# Designing a minibinder for ribosomal protein uL14

The target is large ribosomal subunit protein uL14.

Target sequence: MSKRGRTGQQGTKFAMTLALPVGAVVQCADNSGAKTMFVISCRGRKGRLNRLPAASVSDLTVVTIKKGKPALRKKVMCGVIIRQKRLWRRKDGVVIGFEDNAGVVINDKGEMKGSAITGPVAKECAELWPKIASVAPAVF

Starting binder: SASYELVRVILENIEDGGRDYDALIRVLREFREDYDEEFERLVDEVMRYADSDREEVIRRLREYLEELQ

In silico complex, binder last:
Amino acid sequence: MSKRGRTGQQGTKFAMTLALPVGAVVQCADNSGAKTMFVISCRGRKGRLNRLPAASVSDLTVVTIKKGKPALRKKVMCGVIIRQKRLWRRKDGVVIGFEDNAGVVINDKGEMKGSAITGPVAKECAELWPKIASVAPAVF
Amino acid sequence: SASYELVRVILENIEDGGRDYDALIRVLREFREDYDEEFERLVDEVMRYADSDREEVIRRLREYLEELQ
Repeated sequence: MSKRGRTGQQGTKFAMTLALPVGAVVQCADNSGAKTMFVISCRGRKGRLNRLPAASVSDLTVVTIKKGKPALRKKVMCGVIIRQKRLWRRKDGVVIGFEDNAGVVINDKGEMKGSAITGPVAKECAELWPKIASVAPAVF
Repeated sequence: SASYELVRVILENIEDGGRDYDALIRVLREFREDYDEEFERLVDEVMRYADSDREEVIRRLREYLEELQ
């Protein structure tokens, strides 16, 4: 996908390419019992089969639980990134980033394991993941 | 089994380009004590070769997966 033209913010020429690489630790923002998670595979947007070098908001990931309930640590699960610190540019030209890196745990059908999300969900994530959007306390 | 899925995902990502190798080995080590003794032996063997022989690491991960199939 080509980069859309934007003026006045020259830092974007250096590509903000590695939001969350493999091995990154993200906060779990849901109430599934996971607290922090390792990203161990980056699958990109919903429905994609290709692996990516890094994940960003709205991306499907494969995760394992770094901190959380012992039973969850034994499982490899899917996650969706809902917030990222690394800045990105939206189509309207706004550059945005969140205060942390966070995700939620989902199943193969896009349904959350938890029933609640703490903190905001990026708009890009809410647009692609209806089940996450329905639980989000705020979308930015 | 849960250890199977972890090892399978790790191996697939190591084979896809190798730039994530060190990070994936760290994740594998983090889970050393979370499964069974056979997994612990795998992790110990992997750690022995992790810095010196990436191909041996890959071979051992594959063998582990084949034994669990």

Nothing here is measured in the laboratory: all structures and effects on binding are computed predictions.

## 1. N13->E

N13, on the binder's first helix, only grazes target I40, S41 and R51. How does a glutamate fare here?

The variant ranks higher and becomes the template for further mutations. E13 rests against target S41 and R51, with a hydrogen bond to the serine and a salt bridge to the arginine. Its extra reach and negative charge probably suit this basic patch.

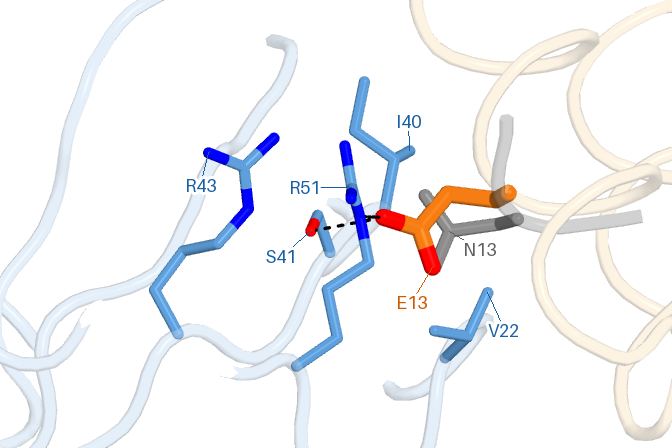
N13->E, with the old side chain gray, the new one orange, and target residues including S41, R43 and R51 blue. Only one of the repeated predictions is pictured each time, with dashes for its possible hydrogen bonds; the discussion ignores those that don't recur across predictions.

## 2. D20->I/V27->L/F31->Q

Binder loop residue D20 touches target V22. On helix 2, V27 meets target F38 and I40, and F31 meets target F38 and T64. What happens when all three change?

The variant scores far below the template, which stays. No reliable bound arrangement emerges. Putting a polar amide against target F38 may be costly, but that mutation is not isolated.

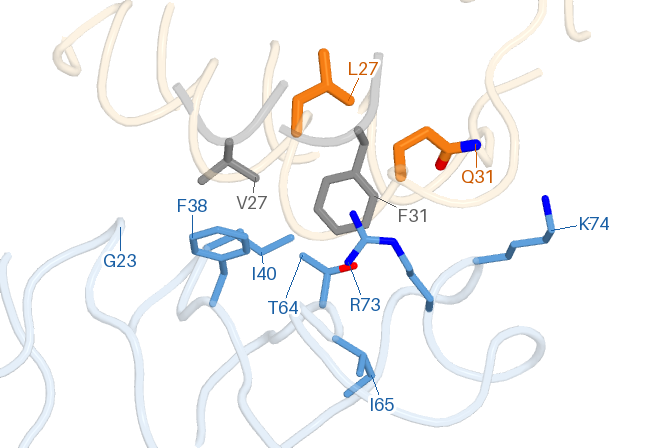
F31->Q/V27->L laid onto the earlier design's pose, near target F38, I40 and T64.

## 3. L6->F

On binder helix 1, L6 leans on target V76. What does an aromatic ring do in its place?

It is predicted to be advantageous and joins the template. F6 reaches target T64 as well as V76, suggesting that it covers this strand surface more fully. Elsewhere, binder E30 gains contact with target K66, while binder E12 loses its salt bridge to target R51 and binder V27 leaves target I40.

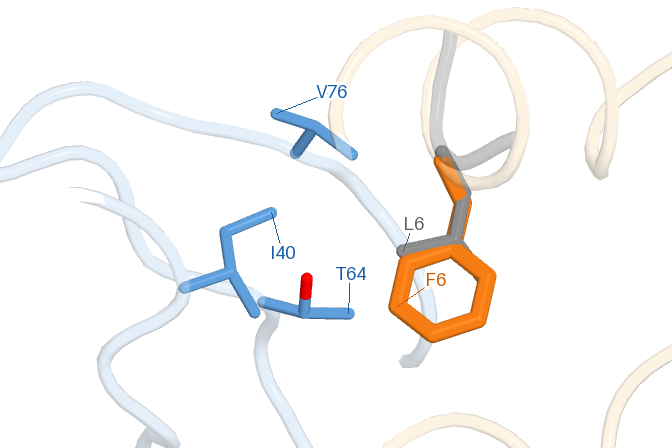
L6->F beside target I40, T64 and V76.

## 4. I10->V/E12->R/L24->V

In helix 1, I10 brushes target I40 and E12 has no lasting partner, while L24 in helix 2 touches target V22. How do two smaller side chains and a charge reversal compare?

They are expected to hurt badly and are dropped. The binder cannot be placed with confidence. Repulsion between binder R12 and nearby target arginines is plausible, as is poorer hydrophobic contact.

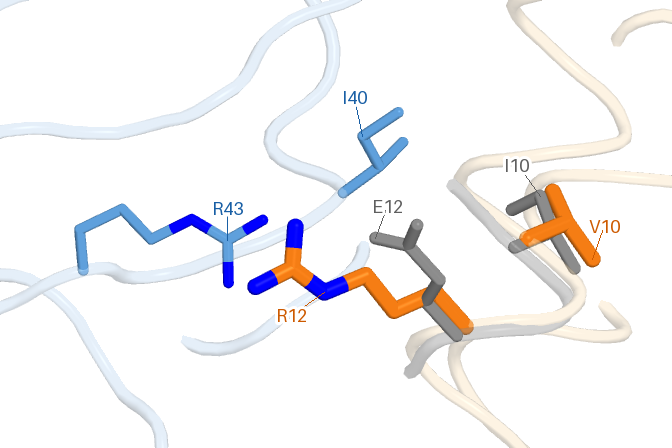
E12->R/I10->V with target I40 and R43.

## 5. E13->H/F31->Y/Y35->Q

Binder E13 hydrogen-bonds to target S41 and pairs with R43 and R51. Binder F31 lies against target F38, T64, I65 and K66, and loop residue Y35 touches target K74 and hydrogen-bonds to its backbone. Where does this combination rank?

Far lower, so the template stands. Its bound position is uncertain, and with several parts of the interface altered together, no single mutation can be blamed.

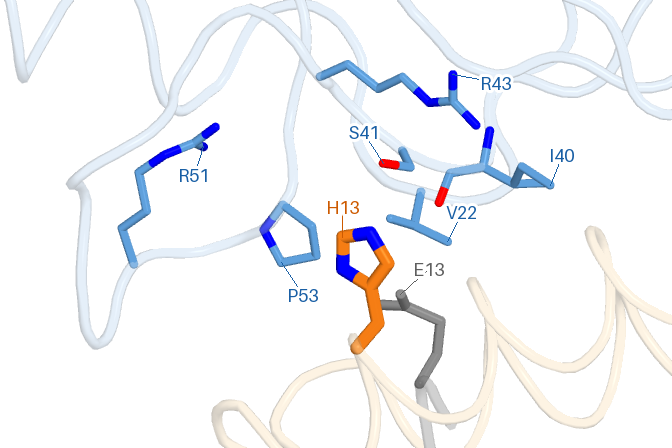
E13->H near target S41, R43 and R51.

## 6. E12->K/E13->L/I14->Y

Binder E12 and I14 lack steady target contacts, whereas E13 engages target S41, R43 and R51. What follows from rewriting this stretch of helix 1?

The variant is predicted to bind much worse and is discarded. There is no dependable model of its contacts, but removing two acids and adding a lysine probably suits the target's arginines poorly.

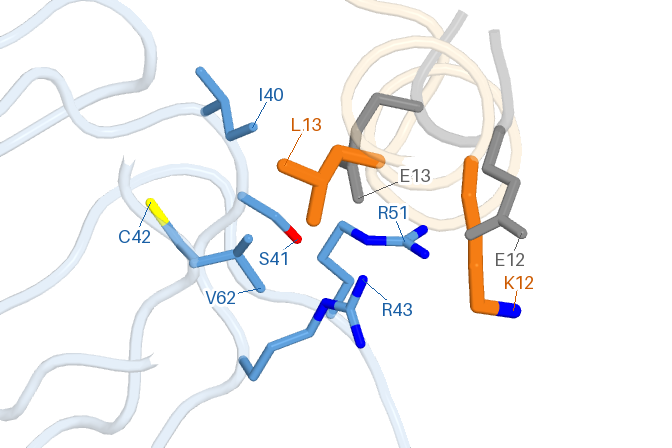
E13->L/E12->K superimposed on the earlier design's pose, near target S41, R43 and R51.

## 7. F31->L

The ring of binder F31 spans target F38, T64, I65 and K66. How does leucine compare?

It scores below the template, so F31 stays. L31 retains only target F38, suggesting that hydrophobicity without the ring's breadth is insufficient. Binder E30 also loses its packing and backbone hydrogen bond with target K66. Binder D34 shifts its salt bridge from target K66 to R73, and binder V27 gains contact with target F38.

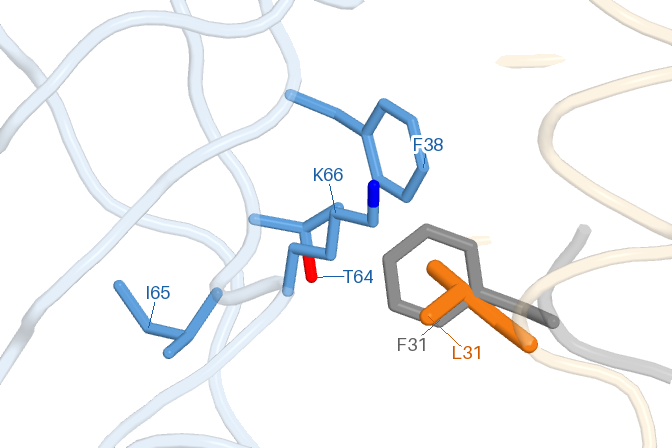
F31->L among target F38, T64, I65 and K66.

## 8. A23->G

A23, in binder helix 2, sits against target V22. What is the effect of removing its methyl group?

The mutation is predicted to be damaging and is not kept. Glycine only skims target V22 and G23, although binder V27 regains target I40. The methyl likely supplies useful packing, and glycine may also loosen the helix.

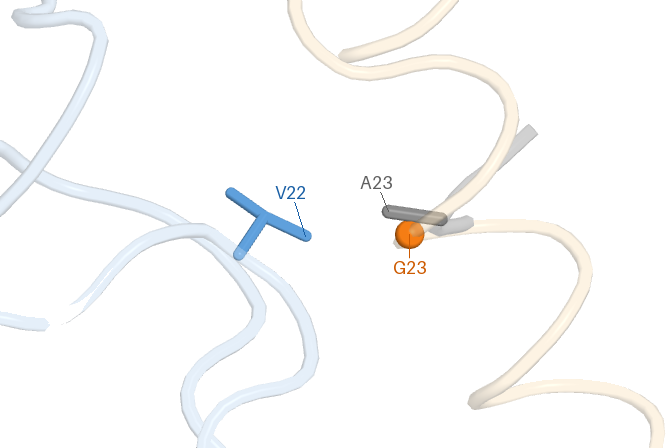
A23->G next to target V22.

## 9. A2->D/D20->N/E38->D

Binder A2 in helix 1 and E38 in helix 3 make no persistent target contact, while D20 touches target V22. What do these mutations do together?

The variant ranks higher, and all three enter the template. D2 lies against target K74 and forms a salt bridge with K75, N20 keeps target V22, and D38 still has no partner. Binder E12 also recovers its bridge to target R51. The added charge pairing may explain the gain, though no mutation is tested alone.

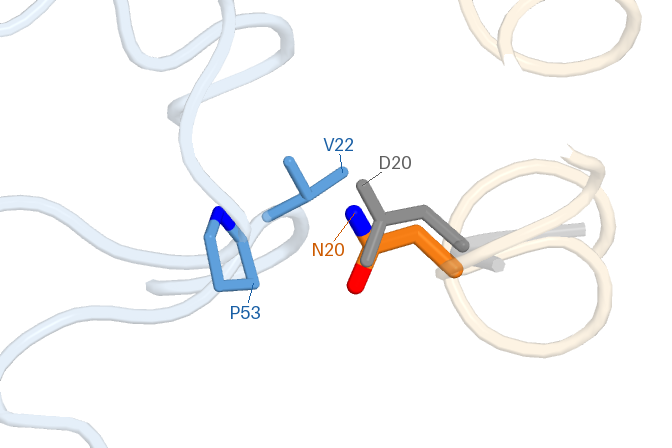
D20->N with target V22 and P53.

## 10. D2->V/E13->Q/A23->Q

Binder D2 meets target K74 and K75, E13 engages target S41 and R51, and A23 touches target V22. How do these neutral replacements fare?

Predicted binding is far worse, leaving the template unchanged. No trustworthy pose is found. Neither V2 nor Q13 can form a salt bridge, and Q23 may crowd its site, but these effects cannot be separated.

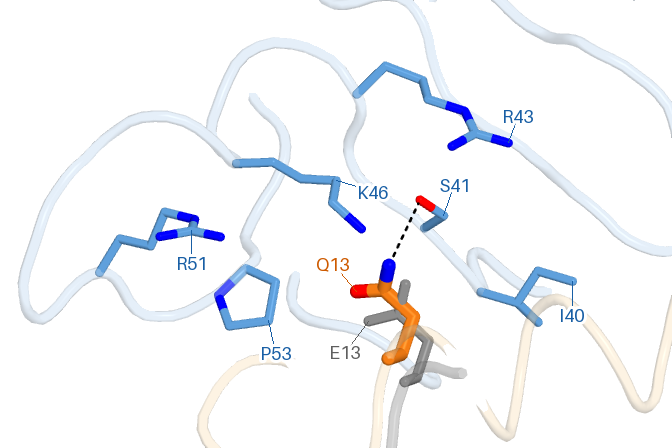
E13->Q near target S41, R43 and R51.

## 11. D2->Q/V9->I/E13->Y

Along helix 1, D2 pairs with target K75, V9 rests on target I40, and E13 pairs with target R51. What comes of larger side chains at each position?

The set is predicted to be severely damaging and is rejected. How it would dock is unclear. Lost charge pairing is again a reasonable suspect, and added bulk may contribute.

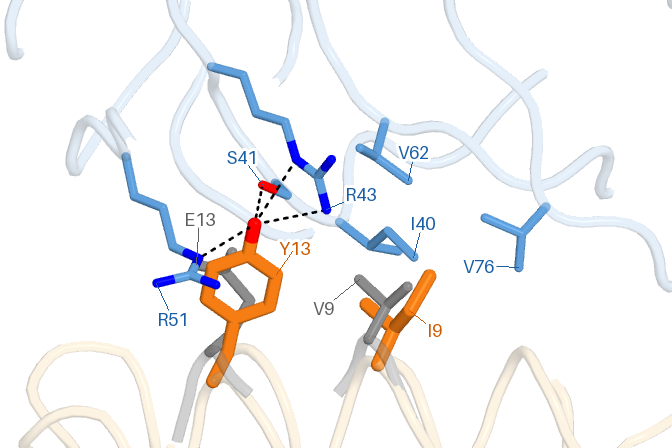
E13->Y/V9->I with target I40, S41, R51 and V76.

## 12. E63->R

E63, on binder helix 4, has no regular contact with the target. Does reversing its charge matter?

The mutation is predicted to be tolerated, ranking about level, and the template keeps E63. R63 finds no partner either, which probably explains the indifference.

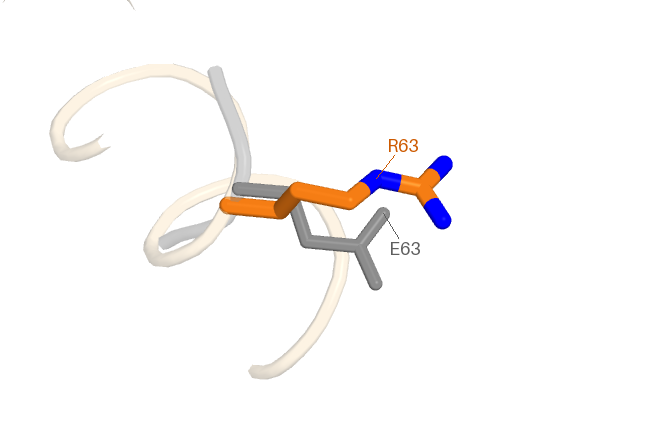
E63->R, with no target residue close enough to draw.

## 13. E12->K/L24->I/Y35->F

Binder E12 bridges to target R51, L24 touches target V22, and Y35 rests on target K74 while hydrogen-bonding to its backbone. How does a charge reversal with two conservative swaps turn out?

It ranks far lower and is set aside. K12 hardly reaches target R51, and F35 stays against target K74 without the hydrogen bond. I24 touches target V22 and I40, but binder I10 loses I40 and binder D2 loses its bridge to target K75. The missing polar interactions probably matter, though each mutation's share is unknown.

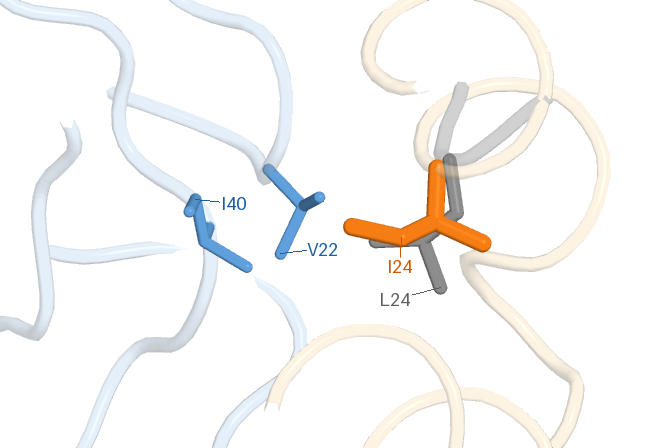
L24->I beside target V22 and I40.

## 14. E5->D

E5, in binder helix 1, lies against target V76. What does a shorter acid change?

The variant scores about the same, and the template retains E5. D5 still reaches target V76, so the extra length appears unnecessary.

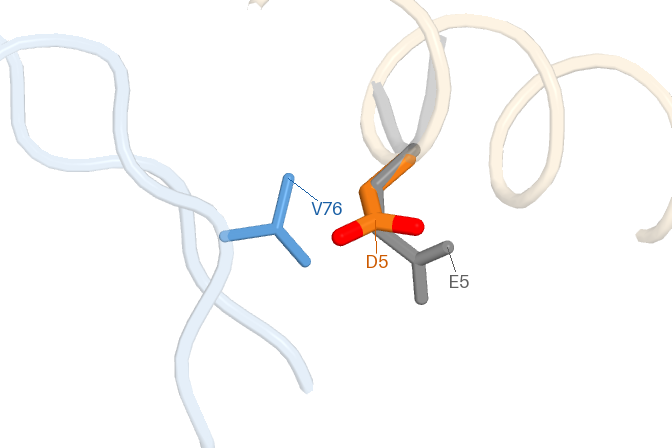
E5->D next to target V76.

## 15. E55->R

Binder E55 sits on helix 4 without a stable target contact. Is arginine expected to help or hurt?

Neither: predicted binding is essentially unchanged, and the mutation is not carried forward. R55 also lacks a partner, so its charge is probably too distant to matter.

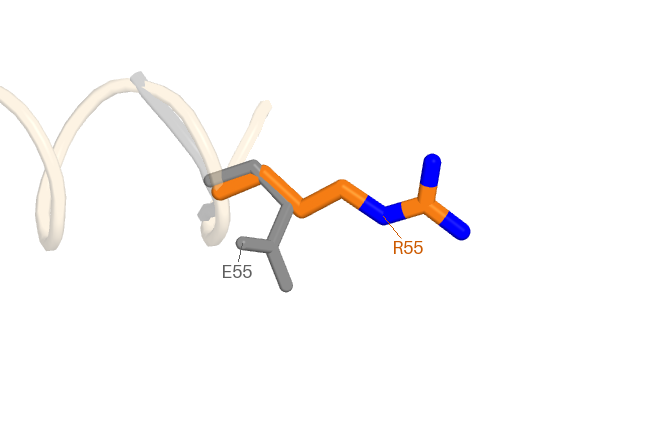
E55->R, with no target residue near enough to show.

## 16. E13->F

Binder E13 hydrogen-bonds to target S41 and forms a salt bridge with R51. How does phenylalanine perform here?

It scores far below the template and is not adopted. F13 still touches target S41 but makes neither polar interaction. Binder I10, D16 and E30 also lose packing against target I40, R51 and K66, respectively. Together with N13->E, this lone mutation suggests that the site rewards a carboxylate over hydrophobic bulk.

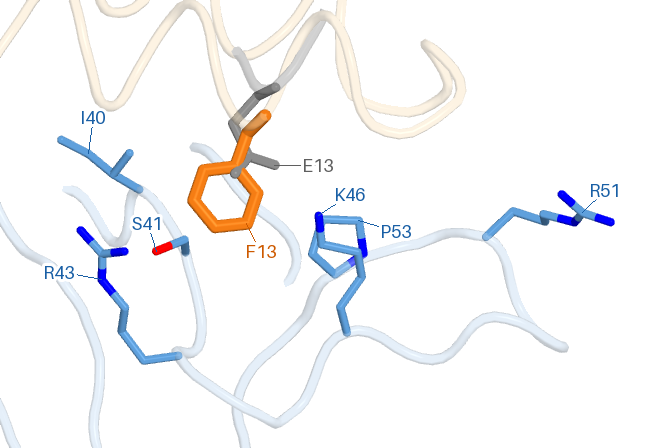
E13->F near target I40, S41, R43 and R51.

## What the target wants

The best design is variant 9, which carries A2->D/L6->F/N13->E/D20->N/E38->D. It ranks far higher than the start, and its interface is confidently predicted.

Final binder: SDSYEFVRVILEEIEDGGRNYDALIRVLREFREDYDEDFERLVDEVMRYADSDREEVIRRLREYLEELQ

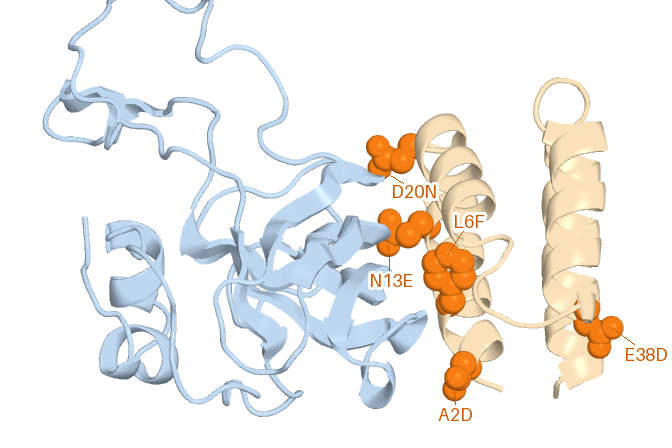
The final complex, with the target pale blue, the binder pale orange, and side chains that differ from the start as orange spheres.

The predictions favor hydrophobic packing on the target's strands, bordered by acids that meet its basic residues. The best-supported choices are glutamate at binder position 13, facing target S41 and R51, and phenylalanines at 6 and 31. F6 covers target I40, T64 and V76, while F31 covers target F38 and T64 through K66. Alanine is preferred to glycine at 23, against target V22.

Other preferences rest on contacts and combined mutations, so they are less certain. They include aliphatic residues at binder positions 9, 10 and 24, and tyrosine at 35 for the backbone of target K74. Acids fit at 2 for target K75, at 12 for target R51, and at 30 and 34 for target K66.

The predictions argue against replacing binder E13, shrinking F31 or A23, and probably placing a positive charge at 12. A shorter acid at 5, or arginine at 55 or 63, is expected to make little difference.